# A minibinder against a Bet v I/major latex protein domain

The surface this binder covers is made of a strand near the target's N-terminus, the helix near its C-terminus, and the loop leading into that helix. The target is a Bet v I/major latex protein domain-containing protein from Malpighiales, and the binder is a 93-residue minibinder.

Target sequence: MALHGKIETTLELKSSAEKFYKVWRSQSFHVPKHASKHIQGVDIHAGDWETAGSIRIWQYTIGGKAGVFKEEVSFDDENKIITLNGLEGDVMKIYKVYRPVWQLTPKGSGCLAKLTIEYEKLHPEVPVPEIYVDLMVHMTKDIDEALSTE

Starting binder: SFRRLLRRRLRRAVREGLLTRRAARVVYRLAVEAEAVGATIEVPSPSGYELTVPSDFPGAVVLDLALETVKSPRQLRRFRRQVRASIRRARRQ

Here is the predicted structure of the unmutated complex.
């Protein structure tokens, strides 16, 4: 059975691709405010909020349980792709590779957000990370709603 | 072999109460067929949004998604319909 894969979904957002991308690109410190039910904090471990290769540590809640995720961020500004390359945290206990990805594509006055987790399992019995896609979906919707009411 | 490993994982899932024997039989047949035709699997999440899992091993994807998303006979029927649609799409290619 394969250990490598990706799981993805697409959402239609009210915010423009530029407005939504800006949050992830340079304003990730706003995410806990926008999606407080899911994300309790994010801190710089190395670098800053705007430089590719910066390392951040996220505190999140999933299924009522707290978790920690340390990642190195990369950006593709031309295609509006943000990738969080997992380094340490609760998911790294069962995944060798774990990379959440957002890609924003303009659509009318809003955008399409493609949410992907690229993963490699540590062993065949590890589930596909569907519950973490669910986390991404709900935090993305919360951010979009927050941006729409600003 | 793929079929041998699939049977082993499904028997374990039944033993652990994750799937009924009937559900496991349905999942087995879907997984074998999806693998044979190389289908990209598209199924609804428990929350209703559409999941897409491209893979070189779609039979394994069918199993993994069934374990995460199929908790009732109604969910099994929906899952079967969606996986069969994915298989039909692949056959037209």
């Amino acid at each position: 059975m394969a250990l490598h894969g990706k799981i993805e979904t697409t959402l239609e957002l009210k915010s423009s691709a530029e407005k939504f991308y800006k949050v992830w690109r340079s304003q990730s410190f706003h995410v806990p405010k926008h999606a407080s039910k899911h994300i309790q904090g994010v801190d710089i471990h190395a670098g800053d909020w705007e430089t590719a290769g910066s390392i951040r540590i996220w505190q999140y809640t999933i299924g009522g349980k707290a978790g920690v995720f340390k990642e190195e961020v990369s950006f593709d500004d031309e295609n509006k792709i943000i990738t969080l390359n997992g380094l340490e945290g609760d998911v790294m206990k069962i995944y060798k590779v774990y990379r959440p990805v957002w890609q924003l594509t303009p659509k009318g006055s809003g955008c399409l957000a493609k949410l992907t987790i690229e993963y490699e399992k540590l062993h065949p019995e590890v589930p596909v990370p569907e519950i973490y896609v669910d986390l991404m979906v709900h935090m993305t919707k919360d951010i979009d709603e927050a941006l729409s009411t600003e | 072999s793929f079929r041998r490993l699939l049977r082993r994982r499904l028997r374990r899932a039944v033993r652990e109460g994750l799937l009924t024997r009937r559900a496991a039989r349905v999942v087995y047949r879907l997984a074998v067929e999806a693998e044979a035709v190389g289908a990209t699997i598209e199924v609804p999440s428990p929350s209703g949004y559409e999941l897409t899992v491209p893979s070189d091993f779609p039979g394994a994807v069918v199993l993994d998604l069934a374990l995460e998303t199929v908790k009732s006979p109604r969910q099994l029927r929906r899952f079967r319909r969606q996986v069969r649609a994915s298989i039909r799409r692949a056959r037209r290619q």

All structures and outcomes here are computed, with each change judged by how a model rates the interface, and nothing is measured.

At the start, the binder's second strand, from Tyr49 to Pro54, lies along target Lys6 to Thr9 and also touches Val133, Asp134 and Val137 in the target helix. The binder's third helix meets target Lys121, Pro127 and Val128, and its first helix reaches target Glu125. Each candidate carries one or more swaps in the binder and is compared with the baseline, the best design up to that point.

## 1. Ser45Asn

The takeaway for Ser45Asn is that predicted binding deteriorates. Ser45, in the binder's first strand, has no stable contact with the target, yet with asparagine there the complex can no longer be placed reliably. The contacts do not explain the loss, and the starting design remains the baseline.

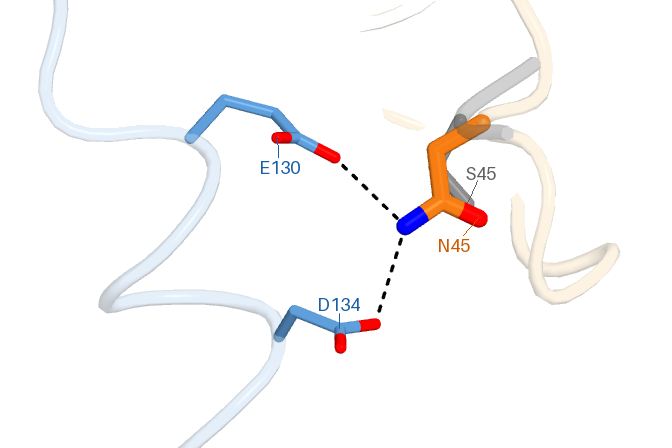
Ser45Asn near target Glu130 and Asp134, with the old side chain in gray, the new one in orange and target residues in blue. Throughout, dashed lines are the polar contacts of just the one model drawn; some don't hold up in repeat predictions, and the text doesn't count them.

## 2. Phe57Glu

In summary, Phe57Glu is a predicted improvement. Phe57, in the loop after the binder's second strand, rests against target Ala2. Glutamate preserves that contact and adds a hydrogen bond to the Ala2 backbone. A chain end offers exposed backbone groups, which may suit a polar partner better than an aromatic ring. Glu57 enters the baseline.

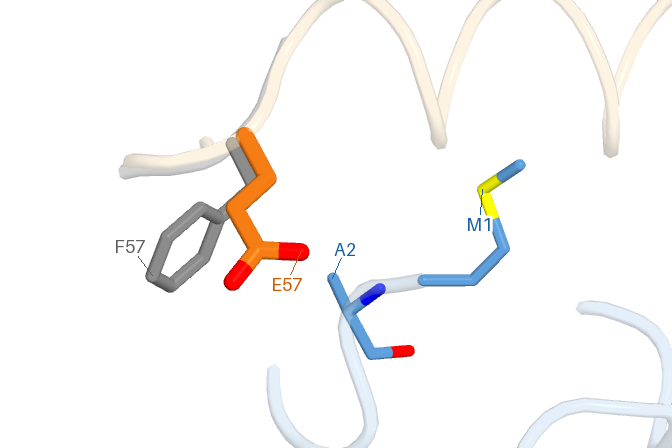
Phe57Glu beside target Met1 and Ala2.

## 3. Glu68His

For Glu68His, the predicted call is reduced binding. Glu68, in the binder's third helix, lies against target Pro127 and close to the like charge of target Glu130. Histidine keeps the Pro127 contact and removes the repulsion. Elsewhere, binder Leu51 gains contact with Glu130, and binder Glu57 touches target Met1 and hydrogen-bonds to its backbone. These apparent gains leave the decline unexplained, but they suggest that removing the charge is not sufficient. Glu68 stays.

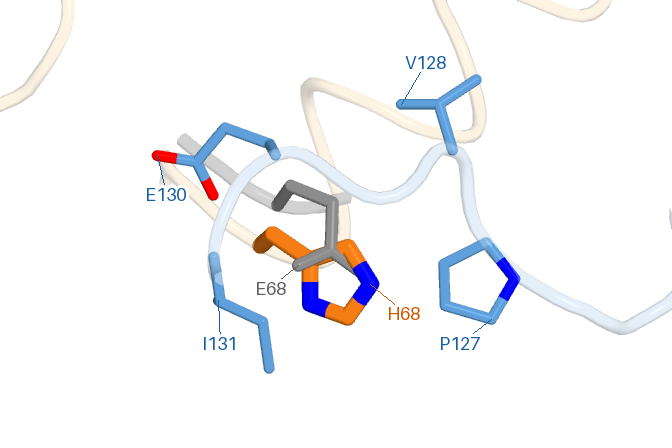
Glu68His with target Pro127, Val128, Glu130 and Ile131.

## 4. Glu57Leu

In silico, Glu57Leu should lower affinity for the target. Leucine still touches target Ala2, but its hydrocarbon side chain cannot replace glutamate's hydrogen bond to the backbone. Phenylalanine and leucine both fare worse than glutamate, which supports the inference that this loop position favors a polar group. The baseline keeps Glu57.

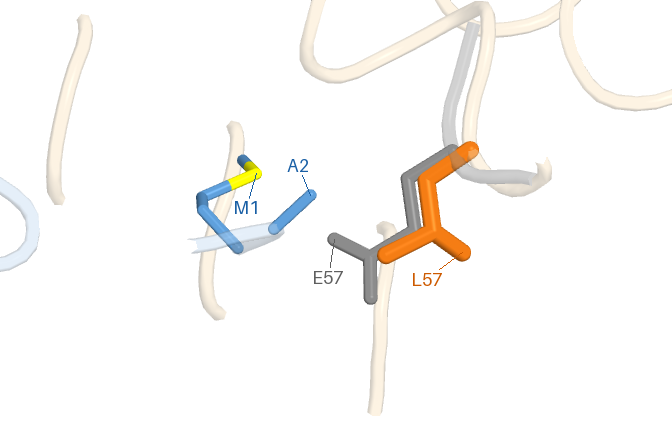
Glu57Leu beside target Met1 and Ala2.

## 5. Leu5Met, Arg9Lys and Ala60Val

Grafting Leu5Met, Arg9Lys and Ala60Val onto the baseline greatly loosens its predicted grip. In the binder's first helix, Leu5 grazes target Met1, while Arg9 lies against target Glu125 and forms a salt bridge with it. Ala60, in the third helix, also touches Met1. The candidate has no dependable pose, so its new contacts cannot be read. The swaps look conservative, but lysine has a different hydrogen-bonding geometry from arginine, and valine is bulkier and less suited to helices than alanine. None can be singled out, and all are dropped.

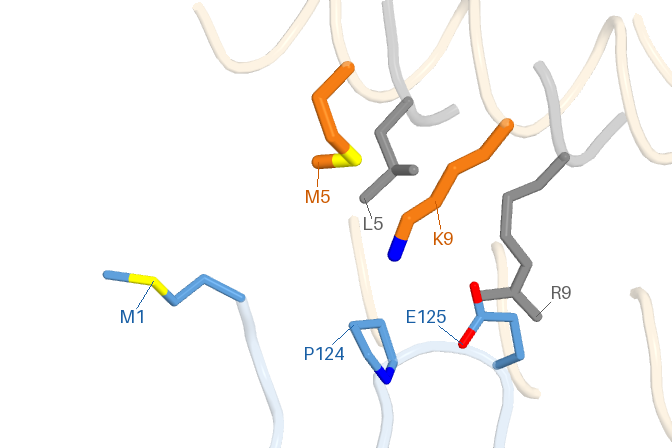
Arg9Lys and Leu5Met with target Met1, Pro124 and Glu125.

## 6. Pro54Thr

With Pro54Thr, the takeaway is that predicted binding improves. Pro54, in the binder's second strand, sits against target Lys6, but proline has no amide hydrogen to donate. Threonine maintains the contact and adds a backbone-to-backbone hydrogen bond with Lys6. This longer pairing between the strands is the likely reason for the gain, although binder Glu57 also picks up a contact with target Met1 and a hydrogen bond to its backbone. Thr54 is carried forward.

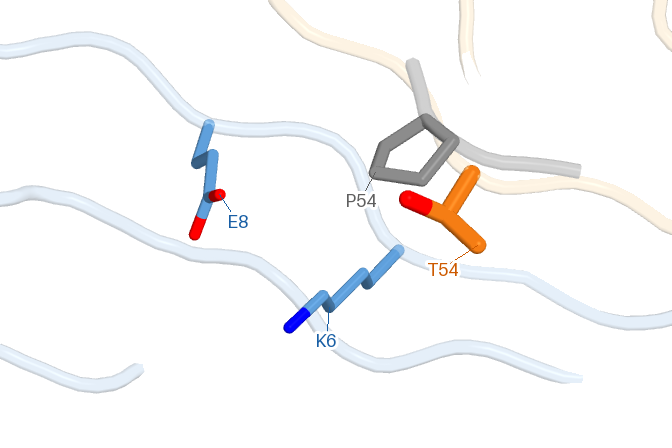
Pro54Thr alongside target Lys6 and Glu8.

## 7. Asp56Ala

Asp56Ala amounts to a neutral change in the prediction. Asp56, in the binder loop, touches target His4 and hydrogen-bonds to it, whereas alanine only brushes it. Elsewhere, binder Tyr49 gains a hydrogen bond to the backbone of target Asp134, and binder Glu57 loses its bond to Met1. The aspartate side chain seems dispensable, perhaps because water can readily replace a polar partner at the rim of an interface. The baseline is unchanged.

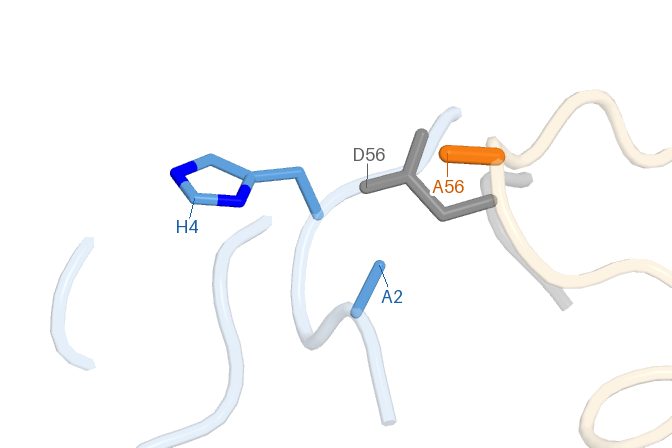
Asp56Ala near target Ala2 and His4.

## 8. Glu68Tyr

The predicted call on Glu68Tyr is enhanced binding. In this baseline, Glu68 still sits near the negative charge of target Glu130. Tyrosine removes that repulsion and lies against both Glu130 and Ile131 at the start of the target helix, while binder Asp64 gains contact with target Pro127. Histidine also removed the charge and fared worse, so the benefit probably comes from the larger ring reaching the helix.

Binder Glu57 loses its hydrogen bonds to the backbones of Met1 and Ala2, so the design can evidently advance without them. Tyr68 joins the baseline.

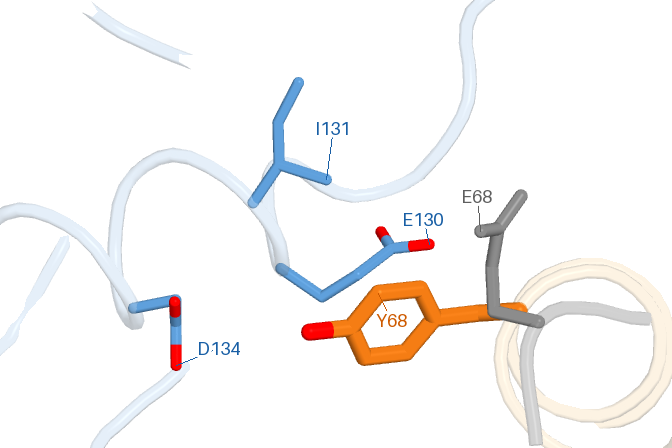
Glu68Tyr with target Glu130, Ile131 and Asp134.

## 9. Thr54Ile

By computation, Thr54Ile should not appreciably alter affinity. Isoleucine retains both the contact with target Lys6 and the backbone hydrogen bond to it, though a backbone bond between binder Asp56 and target His4 disappears. Threonine's hydroxyl therefore seems unimportant. What the two residues share, and proline lacks, is an amide hydrogen and a beta-branched shape that favors strands. Thr54 stays.

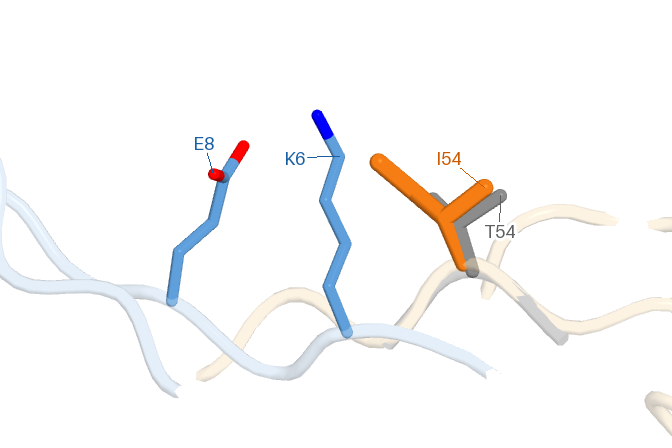
Thr54Ile alongside target Lys6 and Glu8.

## 10. Leu65Tyr

Introducing Leu65Tyr into the baseline sharply weakens its modelled hold on the target. Leu65, in the binder's third helix, makes only a glancing contact with target Val128. Tyrosine meets target Glu130 instead, and the backbone bond between binder Asp56 and target His4 is lost. That bond also vanished with Thr54Ile at no evident cost, so it is an unlikely explanation. The ring may be too bulky to fit without shifting the binder, though the contacts do not establish this. Leu65 is retained.

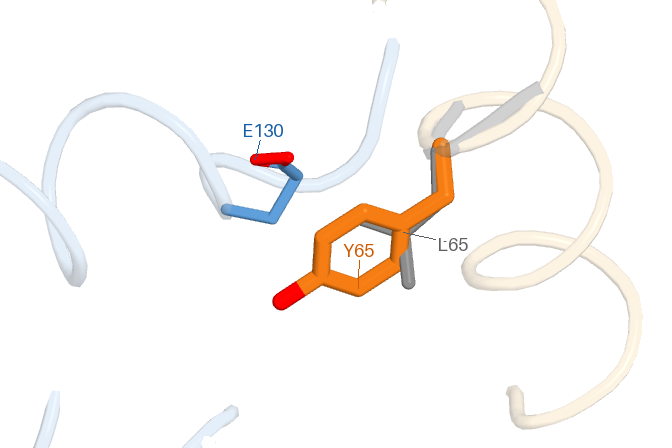
Leu65Tyr near target Glu130, with the old binder laid onto the new pose.

## 11. Val53Thr

The takeaway for Val53Thr is that predicted binding holds steady. Val53, in the binder's second strand, rests on target Ile7, and threonine does the same, while neighboring Thr54 loses its packing against target Lys6. Threonine has nearly the shape of valine, which probably lets the site tolerate a hydroxyl in place of a methyl group. The baseline keeps Val53.

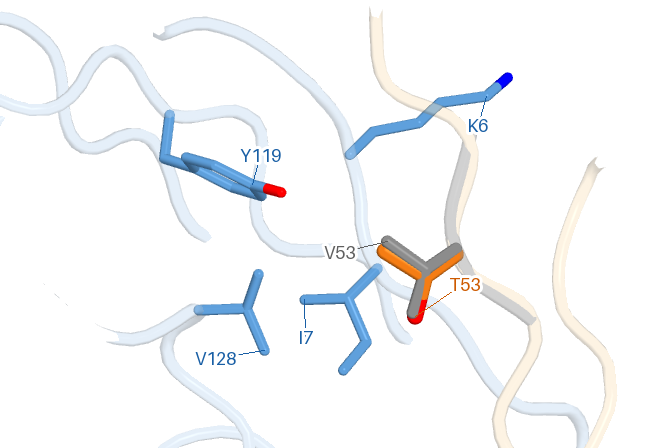
Val53Thr with target Lys6, Ile7, Tyr119 and Val128.

## 12. Val53His, Ser55Arg and Glu57Asp

Taken together, Val53His, Ser55Arg and Glu57Asp are a large predicted setback. His53 touches target Ile7, as valine did. Ser55 only skims target His4, Gly5 and Tyr119, whereas arginine lies against Gly5 and hydrogen-bonds to the Ala2 backbone, but brings its positive charge near target Lys121. Glu57 by now just grazes target Leu3, while aspartate touches Met1 and Ala2 and also bonds to the Ala2 backbone.

Elsewhere, binder Ser47, Leu51 and Ala60 gain contacts with target Asp134, Glu130 and Met1, respectively. However, binder Asp56 loses its backbone bond to His4, and binder Asp64 loses both its contact with Pro127 and its hydrogen bond to the Val128 backbone. Repulsion at Lys121 or crowding by histidine could be responsible, but neither is tested alone. None of the swaps is kept.

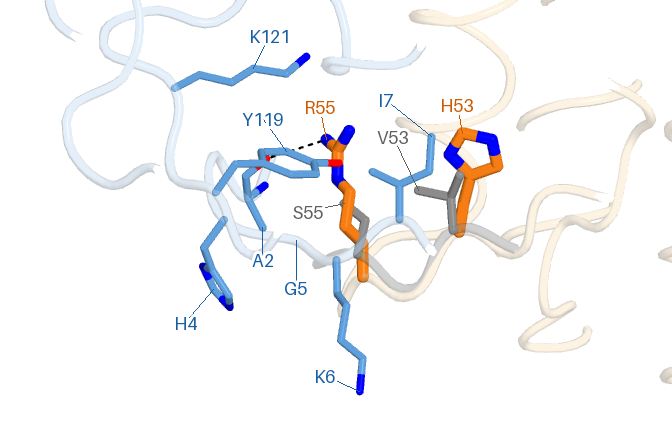
Ser55Arg and Val53His with target Ala2, His4, Gly5, Lys6, Ile7, Tyr119 and Lys121.

## 13. Arg12Thr

For Arg12Thr, the predicted call is essentially no effect on binding. Arg12, in the binder's first helix, forms a salt bridge with target Glu125, and the much shorter threonine makes no lasting contact. Salt bridges open to solvent often contribute little, which may be the case here. Arg12 remains in the baseline.

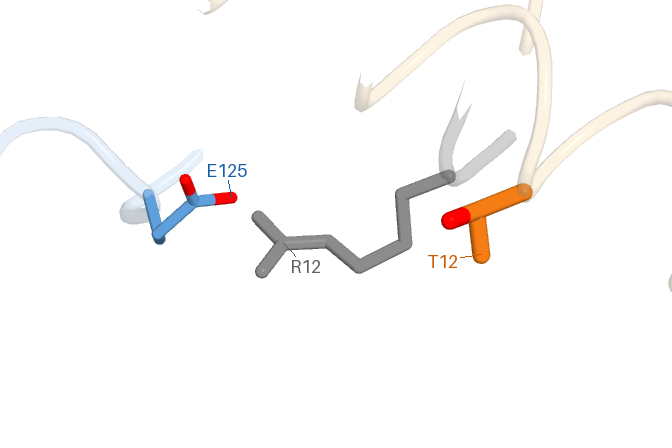
Arg12Thr near target Glu125.

## 14. Leu51Glu

In silico, Leu51Glu should lower affinity substantially. Leu51 extends from the binder's second strand to target Ile7 and Val133, linking the target's strand and helix through hydrophobic contact. Glutamate still touches Ile7 but gives up Val133 and comes up against the like charge of target Glu130. A new hydrogen bond from binder Ser47 to target Asp134 does not compensate. The likely cost is a carboxylate placed in a nonpolar site with an acidic neighbor. Leu51 stays.

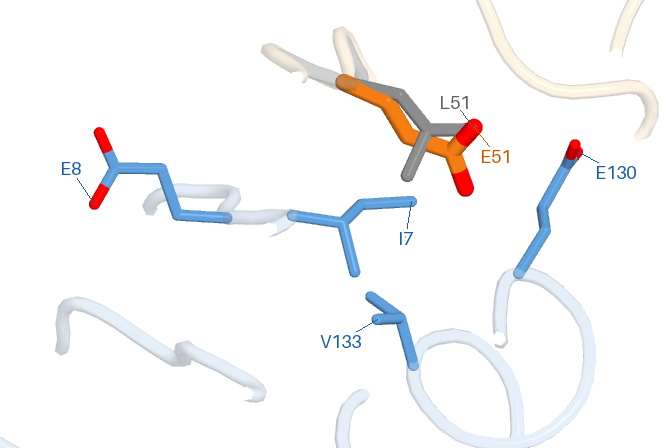
Leu51Glu with target Ile7, Glu8, Glu130 and Val133.

## 15. Arg9Gln, Val53Ala and Leu65Pro

Grafting Arg9Gln, Val53Ala and Leu65Pro onto the baseline severely loosens its predicted grip. Beforehand, Arg9 lightly touches target Pro124 and Glu125, Val53 rests on Ile7, and Leu65 brushes Val128. Afterward, no trustworthy pose emerges. Proline could disrupt the binder's third helix, alanine offers Ile7 less surface, and glutamine removes a positive charge near Glu125. Their effects cannot be separated, and the baseline stands.

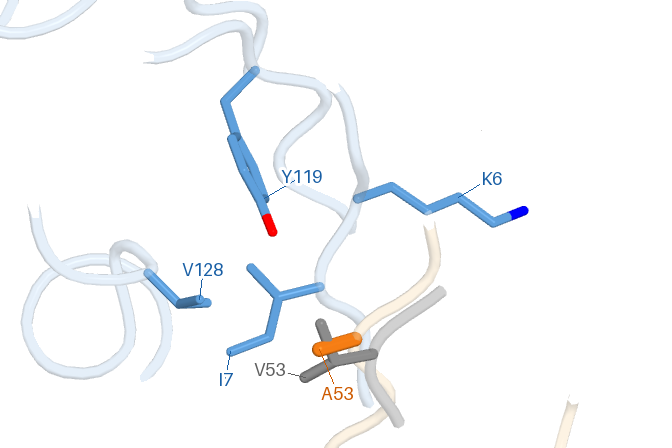
Val53Ala with target Lys6, Ile7, Tyr119 and Val128.

## 16. Glu35Gln, Pro44Glu and Val61Ala

In summary, Glu35Gln, Pro44Glu and Val61Ala together are a predicted improvement. Position 35, in the binder's second helix, and position 44, in its first strand, have no stable target contact before or after. Val61, in the third helix, grazes target Tyr119 and Val128, and alanine gives up even that. The contacts do not account for the gain. Removing a strand proline or adding a helix-favoring alanine might help the binder's own fold, but no single swap can be credited. All are carried forward.

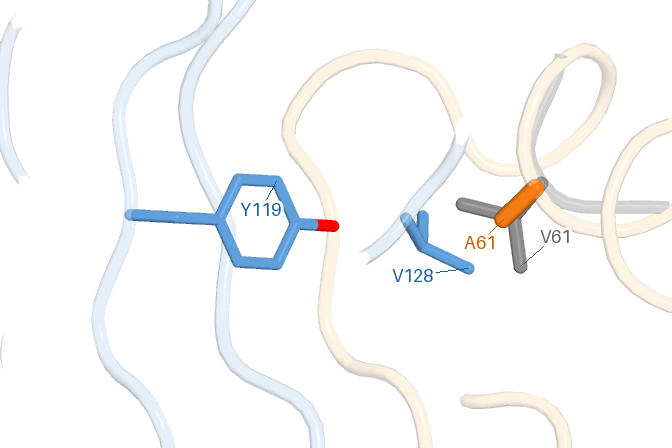
Val61Ala near target Tyr119 and Val128.

## The final design

Candidate 16 is the best design overall. It carries Glu35Gln, Pro44Glu, Pro54Thr, Phe57Glu, Val61Ala and Glu68Tyr. It has a confidently modelled interface and is predicted to bind far better than the starting design.

Final binder: SFRRLLRRRLRRAVREGLLTRRAARVVYRLAVEAQAVGATIEVESPSGYELTVTSDEPGAAVLDLALYTVKSPRQLRRFRRQVRASIRRARRQ

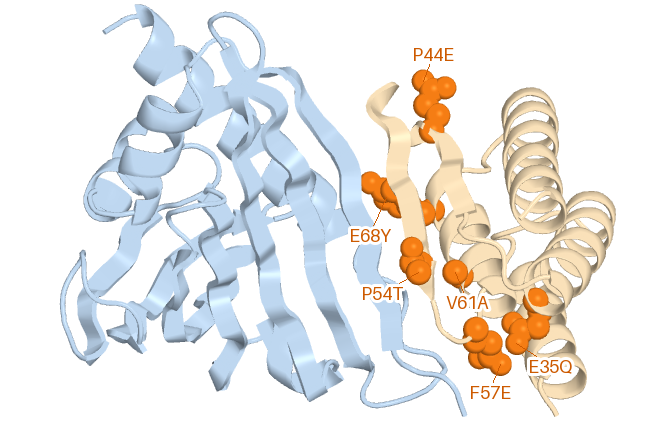
The whole final complex, with the target in pale blue, the binder in pale orange and the side chains that differ from the start as orange spheres.

## What this target wants from a binder

The predictions favor a binder strand paired with the target's N-terminal strand. Binder Glu50, Thr52, Thr54 and Asp56 form backbone hydrogen bonds with target Thr9, Glu8, Lys6 and His4, respectively. Position 54 does better with threonine or isoleucine than with proline. Position 51 favors a hydrophobic side chain against target Ile7 and Val133, and position 53 accepts a compact valine or threonine against Ile7.

Along the target helix, the favored design has Tyr68 against Glu130 and Ile131, with Leu65 also touching Glu130. Binder Tyr49 contacts target Thr9, Asp134 and Val137, and both it and Ser47 hydrogen-bond to Asp134. Binder Asp64 forms a salt bridge with target Lys121 and lies against Pro127 and Val128. Tyr49, Ser47 and Asp64 are never swapped, so their importance is inferred from the modelled structure alone.

At the rim, the side chains of binder Asp56 and Arg12 appear replaceable. Glutamate is favored over phenylalanine or leucine at position 57, although its hydrogen bonds do not persist. The predictions argue against an acidic side chain at position 51 or 68, both near target Glu130, and also against histidine at 68, tyrosine at 65 and asparagine at 45. Proline at 65 and arginine at 55, close to target Lys121, deserve caution too, though each is seen only alongside other swaps.